# Fitting a minibinder to S-adenosylmethionine decarboxylase

A tyrosine on a helix, next to a β-strand, marks this site on bacterial S-adenosylmethionine decarboxylase proenzyme.

Target sequence: MLTEAPPEYRRIVHNGEKHYGQHMMVTALGCNEALLSIEKLYDFLQNCADEIDMVRYGPPIVARFGKGHETGCSGVQLIETSQISFHTNDNHRDIYLDVFSCKPYEEATVYRVIETFFSPSSITSEMVYRK

Starting binder, 72 residues: GRRRRRHYLYPFKDPQGQDVTVYHETIIDEDDHHHHDRDEEVRREMKSVIRALFGLSEDVEIEVQTSEVPLN

Structure prediction before any mutation:
């Protein structure tokens, strides 16, 4: 027997069904040299959160690690409605971004911020609505 | 007053010997005469957080690197 959450709990409507959250998984390949800057990745997290109208919870945490061709950055920006996170590869200049929020946001805005910061040669994504 | 971004880099080795660098930044008001005290507190607090998250002992050195740029 399914137990319905209170109305505020599942407030994202997609195809006539209510969901708790919206999870965008983005792959951006062939980014410009800004992707190699840990400072710009930090700024990107803050800008992405702000542009999709999320309230940031604390500062981002971004770290560079890995060896040789595996070197890259991972970062997290907590938001009041969940988080934004990424992992990058310095050698290939790729970013793999996750945006999960229980507050709705626009995919087009996420694409625009990525284009502005990193000018990738290609961007693909999937959106999953999570019960 | 004029405001600047202070960048902090925290390089260290994790328990497996991997090189890690953590980054954060703060905003500094140049008219604030207490910014040195705040800088020392920020460094101390972030080192404590890093040691907790990465399981580092107190004897692991974290030589903080800083730089500043204008806030525009």

The binder's second strand pairs with the target's strand through backbone hydrogen bonds, from T21 to target R64 and from Y23 to target V62. Binder Y23, H24 and E25 gather around the tyrosine, target Y42. All structures and effects here come from computer modelling of the interface, not measurement. Each mutant is built on the baseline, the best design so far.

## 1. E25A and R38E

Problem: Is the E25A, R38E mutant predicted to be the better binder?

Solution: No, it is predicted to be worse. Binder E25 rests against target Y42, close to the like charge of target D43, while R38, in the binder's helix, has no stable contact. Alanine removes that charge, yet the mutant cannot be placed reliably on the target. Neither change can be blamed alone.

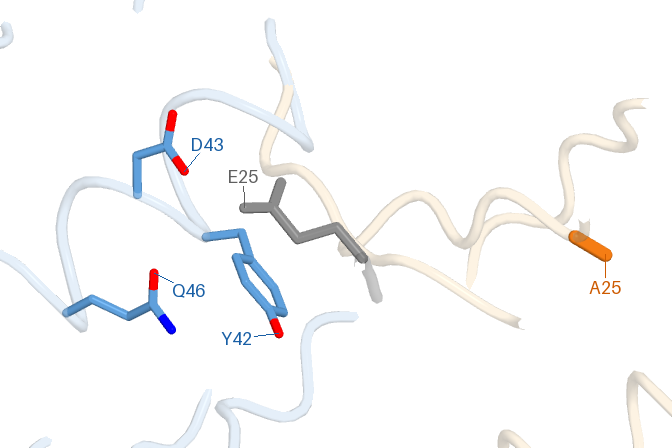
E25A overlaid on the baseline pose, with the old side chain gray, the new one orange and target Y42, D43 and Q46 blue. Dashes in these pictures mark polar contacts in a single prediction; the text follows the consensus of the predictions, so the two can differ.

## 2. Q18M and V22M

Problem: Do Q18M and V22M together compromise binding?

Solution: No, predicted binding is intact. In the second strand, M18 still touches target F65 but loses glutamine's hydrogen bond to the G66 backbone. M22 settles against target I61 and A63, where valine only grazes V62 and A63. Binder D19 adds a backbone bond to target G66, and binder F54 meets F65. Gains and losses may cancel, and the baseline stays.

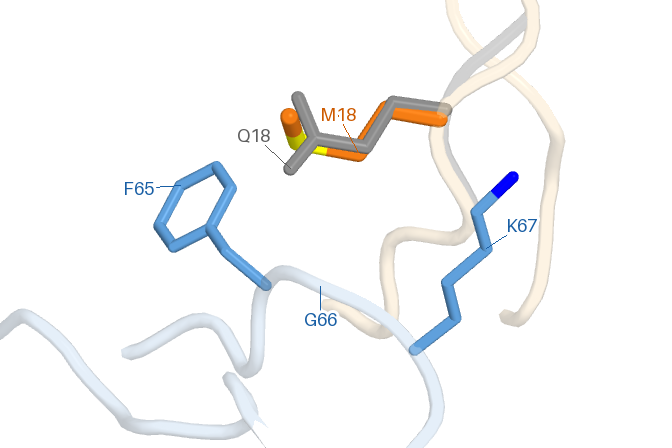
Q18M beside target F65, G66 and K67.

## 3. Y23A

Problem: Does Y23A leave binding increased, decreased or unchanged?

Solution: Decreased, in the prediction. Binder Y23 reaches from the paired strand to I38, E39 and Y42 on the target helix. Alanine can still make backbone hydrogen bonds, so the missing side-chain packing probably explains why the mutant has no dependable pose.

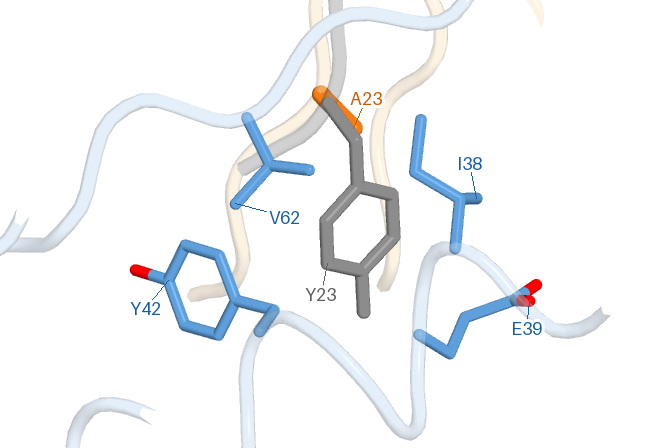
Y23A overlaid on the baseline pose, with target I38, E39, Y42 and V62.

## 4. L71E

Problem: Does the L71E mutant bind more tightly than the baseline?

Solution: No, computed binding is essentially unchanged. L71 lies in a loop near the binder's end without lasting target contact, which may explain the tolerance. The mutant's placement is uncertain, however, and the change is not kept.

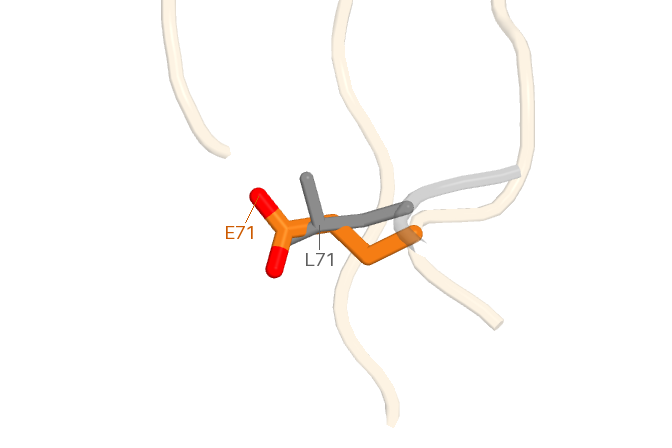
L71E, with no target residue close enough to draw.

## 5. Y23I

Problem: Is Y23I predicted to make a better binder?

Solution: No, a worse one is predicted. Isoleucine is hydrophobic and suits strands, but it yields no trustworthy pose. Its short, branched shape probably cannot cover target I38, E39 and Y42 as the tyrosine ring does.

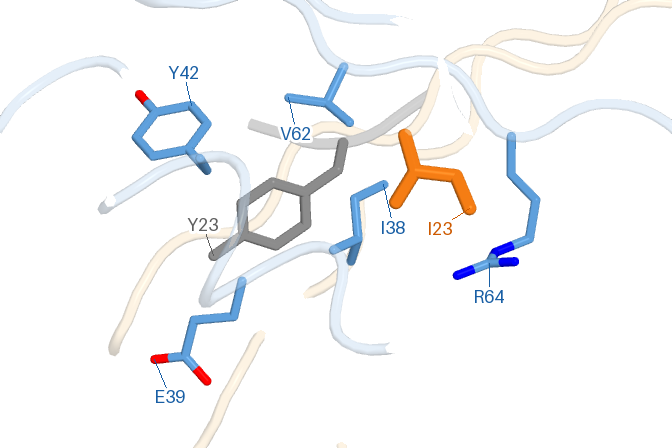
Y23I among target I38, E39, Y42, V62 and R64.

## 6. E25A and S57P

Problem: Does combining E25A with S57P compromise binding?

Solution: Yes, predicted binding is compromised. Binder S57 sits in a loop with no regular target contact, and the mutant's position is unresolved. Both mutants containing E25A fare worse, suggesting a cost to trimming the side chain beside target Y42, but neither isolates that change.

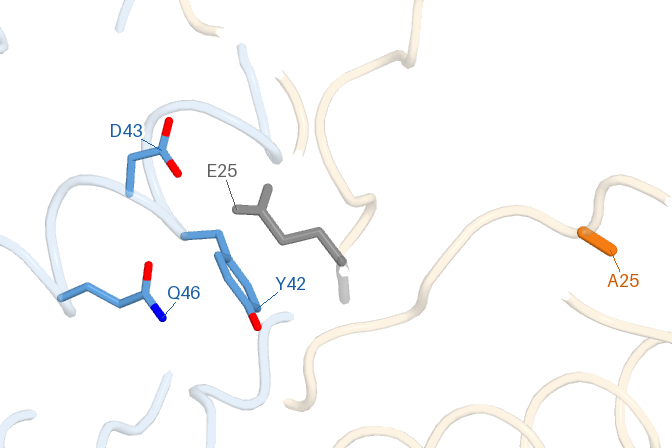
E25A overlaid on the baseline pose, near target Y42, D43 and Q46.

## 7. Y10F

Problem: Is binding increased, decreased or unchanged by Y10F?

Solution: Greatly increased, by prediction, and this mutant becomes the baseline. Neither ring at this first-strand position holds a contact with the target. Elsewhere, binder H7 gains a hydrogen bond to target E39, and binder H24 gains one to Y42 while packing against P59. Removing the hydroxyl may help the binder's strands settle, though the contacts do not show how.

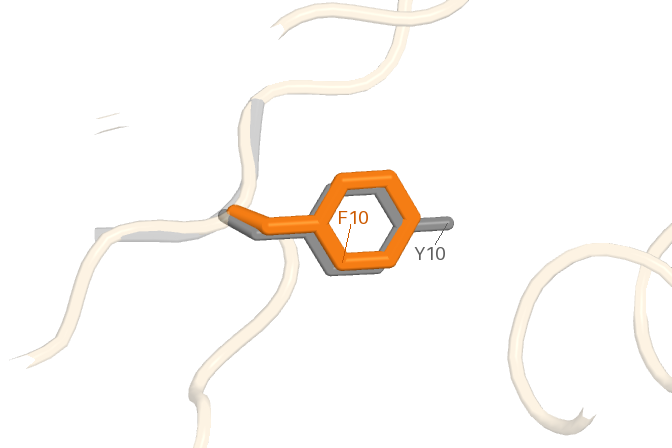
Y10F, with no target residue within drawing range.

## 8. L9F

Problem: Does the L9F mutant hold the target more tightly than the baseline?

Solution: No, modelled binding is about the same. L9, on the binder's first strand, only brushes target I38, whereas phenylalanine lies against I38 and E39. The added contact brings no evident benefit, so leucine stays.

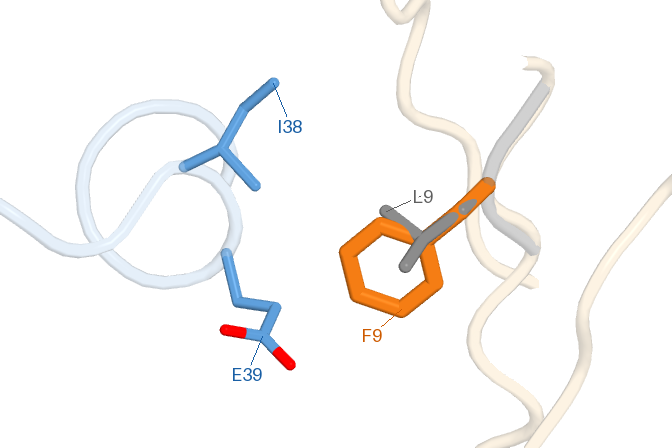
L9F next to target I38 and E39.

## 9. Q18M

Problem: Is Q18M alone predicted to give the better binder?

Solution: No, the prediction is comparable. Binder Q18 hydrogen-bonds to the backbone of target G66, while methionine merely skims F65 and G66. That bond appears dispensable, but replacing it gains nothing, and Q18 remains.

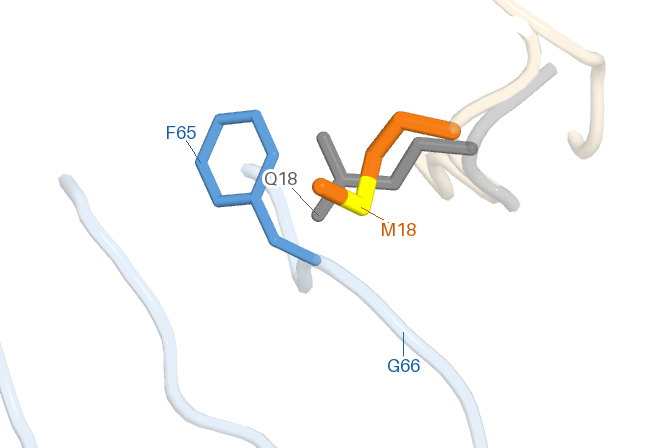
Q18M near target F65 and G66.

## 10. T21V and Y23V

Problem: Do T21V and Y23V compromise binding?

Solution: Yes, severely, according to the prediction. Both positions pair with the target strand, at R64 and V62, and the mutant finds no convincing pose. Valine favors strands but lacks the tyrosine's reach toward the target helix. That loss fits the earlier Y23 mutants, although T21V may contribute.

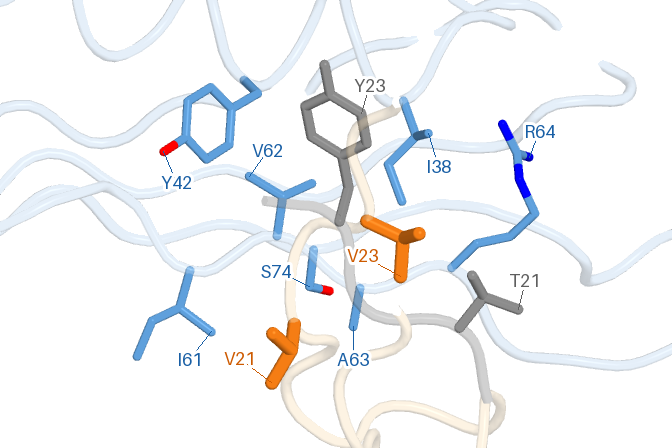
T21V and Y23V overlaid on the baseline pose, with target residues including I38, Y42, V62 and R64.

## 11. Y23M

Problem: How should the effect of Y23M on binding be classed: increased, decreased or unchanged?

Solution: Sharply decreased, as computed. Methionine is long and hydrophobic, yet the modelled complex becomes unreliable. Together with alanine and isoleucine, it suggests that target I38, E39 and Y42 prefer a broad, rigid ring to an arbitrary nonpolar group.

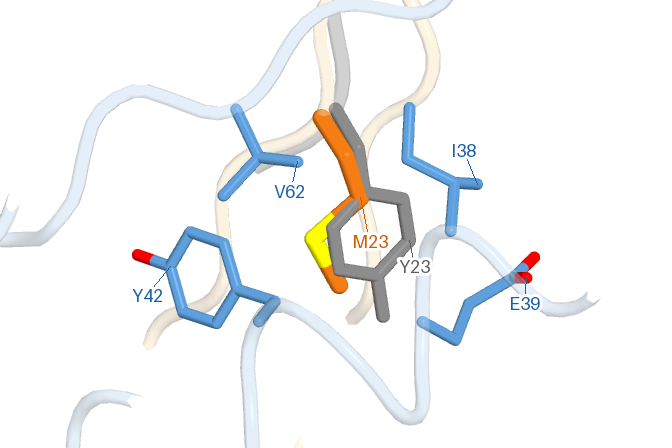
Y23M with target I38, E39, Y42 and V62.

## 12. E25I

Problem: Does the E25I mutant bind more tightly than the baseline?

Solution: No, predicted binding is far weaker. Isoleucine removes the negative charge near target D43 and could in principle pack against Y42, but no credible pose emerges. A bulky, branched, nonpolar group may fit this partly polar spot poorly.

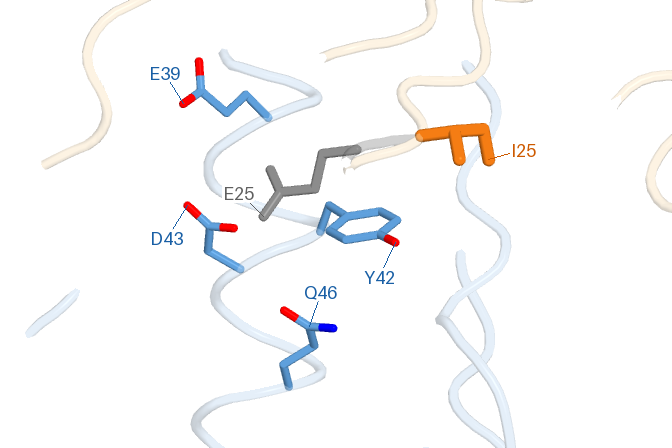
E25I overlaid on the baseline pose, with target E39, Y42, D43 and Q46.

## 13. E25S

Problem: Is the E25S mutant predicted to be the better binder?

Solution: Yes, it is predicted better, and E25S joins Y10F in the baseline. Serine scarcely reaches target Y42, and binder H7 loses its hydrogen bond to target E39, but the like charge beside D43 is gone. Since isoleucine and alanine also remove that charge, the benefit seems to need a small, polar replacement.

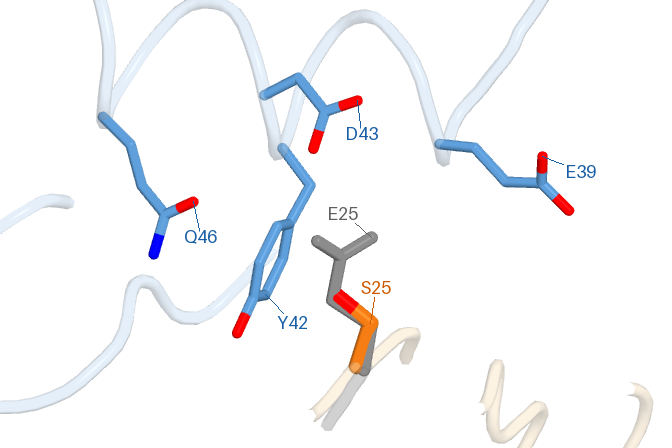
E25S beside target E39, Y42, D43 and Q46.

## 14. L53F

Problem: Does L53F compromise binding?

Solution: Yes, modelled binding suffers. L53 extends from the binder's helix to make a hydrophobic contact with target I61, which phenylalanine fails to maintain. The larger ring may not fit the space that leucine fills.

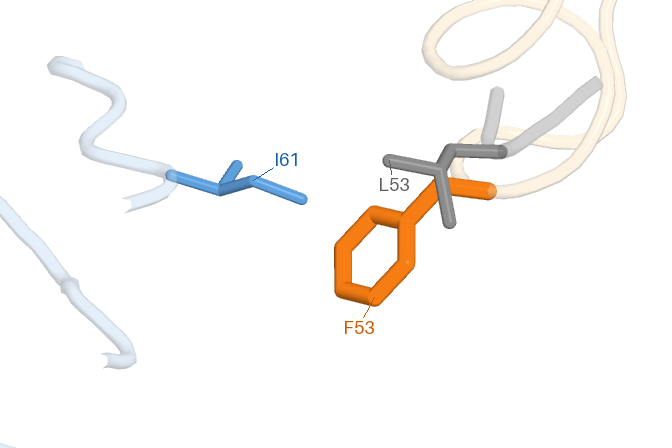
L53F with target I61.

## 15. V22R

Problem: With V22R, is binding increased, decreased or unchanged?

Solution: Much decreased, in the prediction. Binder V22 touches target V62 and A63 only lightly, yet arginine leaves the pose undetermined. Methionine is tolerated here alongside Q18M, so charge in a nonpolar setting is a likelier cause than length.

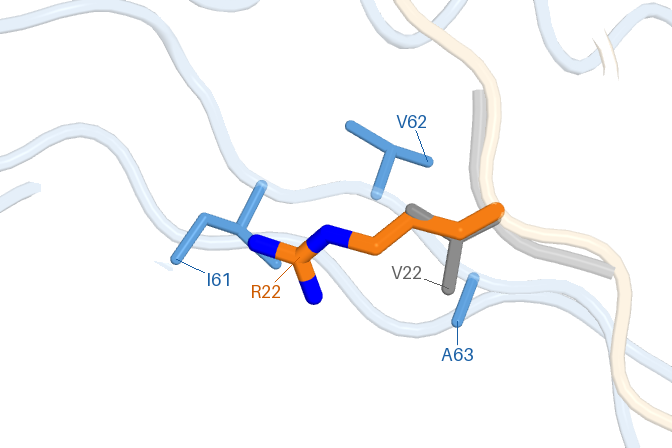
V22R overlaid on the baseline pose, near target I61, V62 and A63.

## 16. M46R

Problem: Does the M46R mutant bind the target more tightly than the baseline?

Solution: Yes, tighter binding is predicted, and the change is carried forward. M46, in the binder's helix, has no consistent target contact. Arginine just reaches target P59 and I61, and binder V22 now sits against A63. No new salt bridge appears, so the gain may reflect subtly better seating.

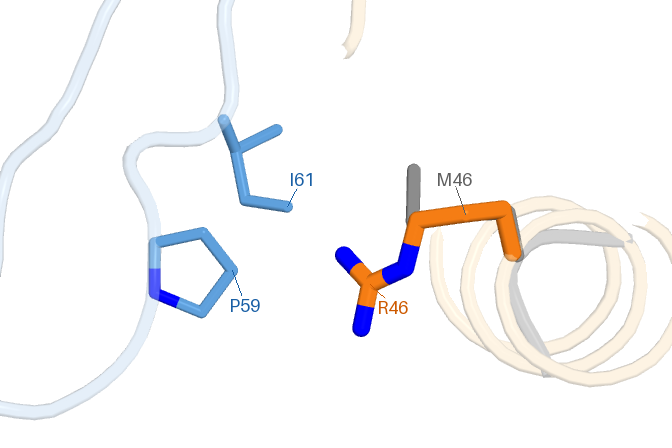
M46R near target P59 and I61.

## 17. R5K and T21F

Problem: Is the R5K, T21F mutant predicted to be the better binder?

Solution: Yes, it is predicted better, and both changes are kept. On the first strand, lysine preserves arginine's salt bridge to target D43. On the second, F21 retains the backbone bond to target R64, and S25 gains a hydrogen bond involving the backbone with target Y42. The changed positions keep their contacts, so the cause is unclear and neither earns sole credit.

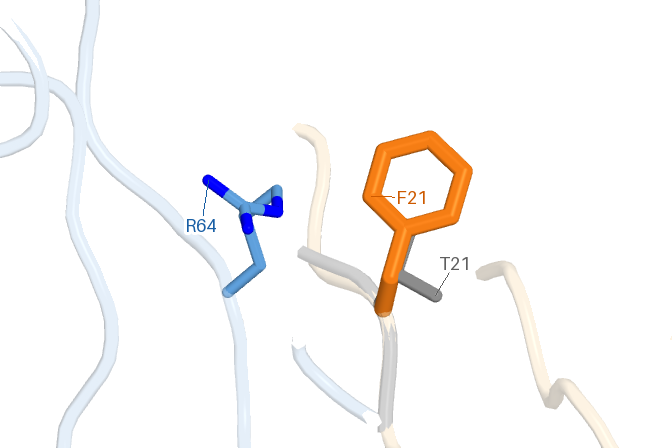
T21F beside target R64.

## What this target wants

The best design overall carries R5K, Y10F, T21F, E25S and M46R. It is predicted to bind far better than the start, with a confidently modelled interface.

Final sequence: GRRRKRHYLFPFKDPQGQDVFVYHSTIIDEDDHHHHDRDEEVRRERKSVIRALFGLSEDVEIEVQTSEVPLN

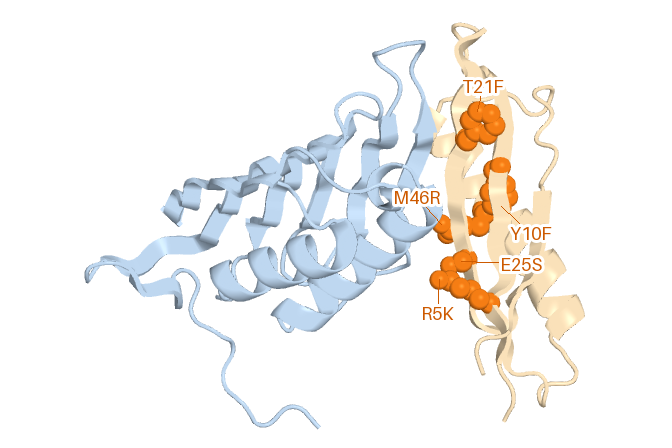
The final complex, with the target pale blue, the binder pale orange and side chains that differ from the start as orange spheres.

The predictions favor a binder strand paired with target R64 and V62 through positions 21 and 23, with tyrosine at 23 covering target I38, E39 and Y42. Binder H24 and a small, polar serine at 25 also engage Y42. Around them, a positive residue at 5 meets target D43, H7 lies against E39, and V22 and L53 supply nonpolar packing against A63 and I61. Phenylalanine at 10 and arginine at 46 are favored despite little or no direct contact.

The predictions argue against nonaromatic replacements at binder position 23, isoleucine at 25, arginine at 22 and phenylalanine at 53. Extra contact alone, as with L9F, need not improve predicted binding.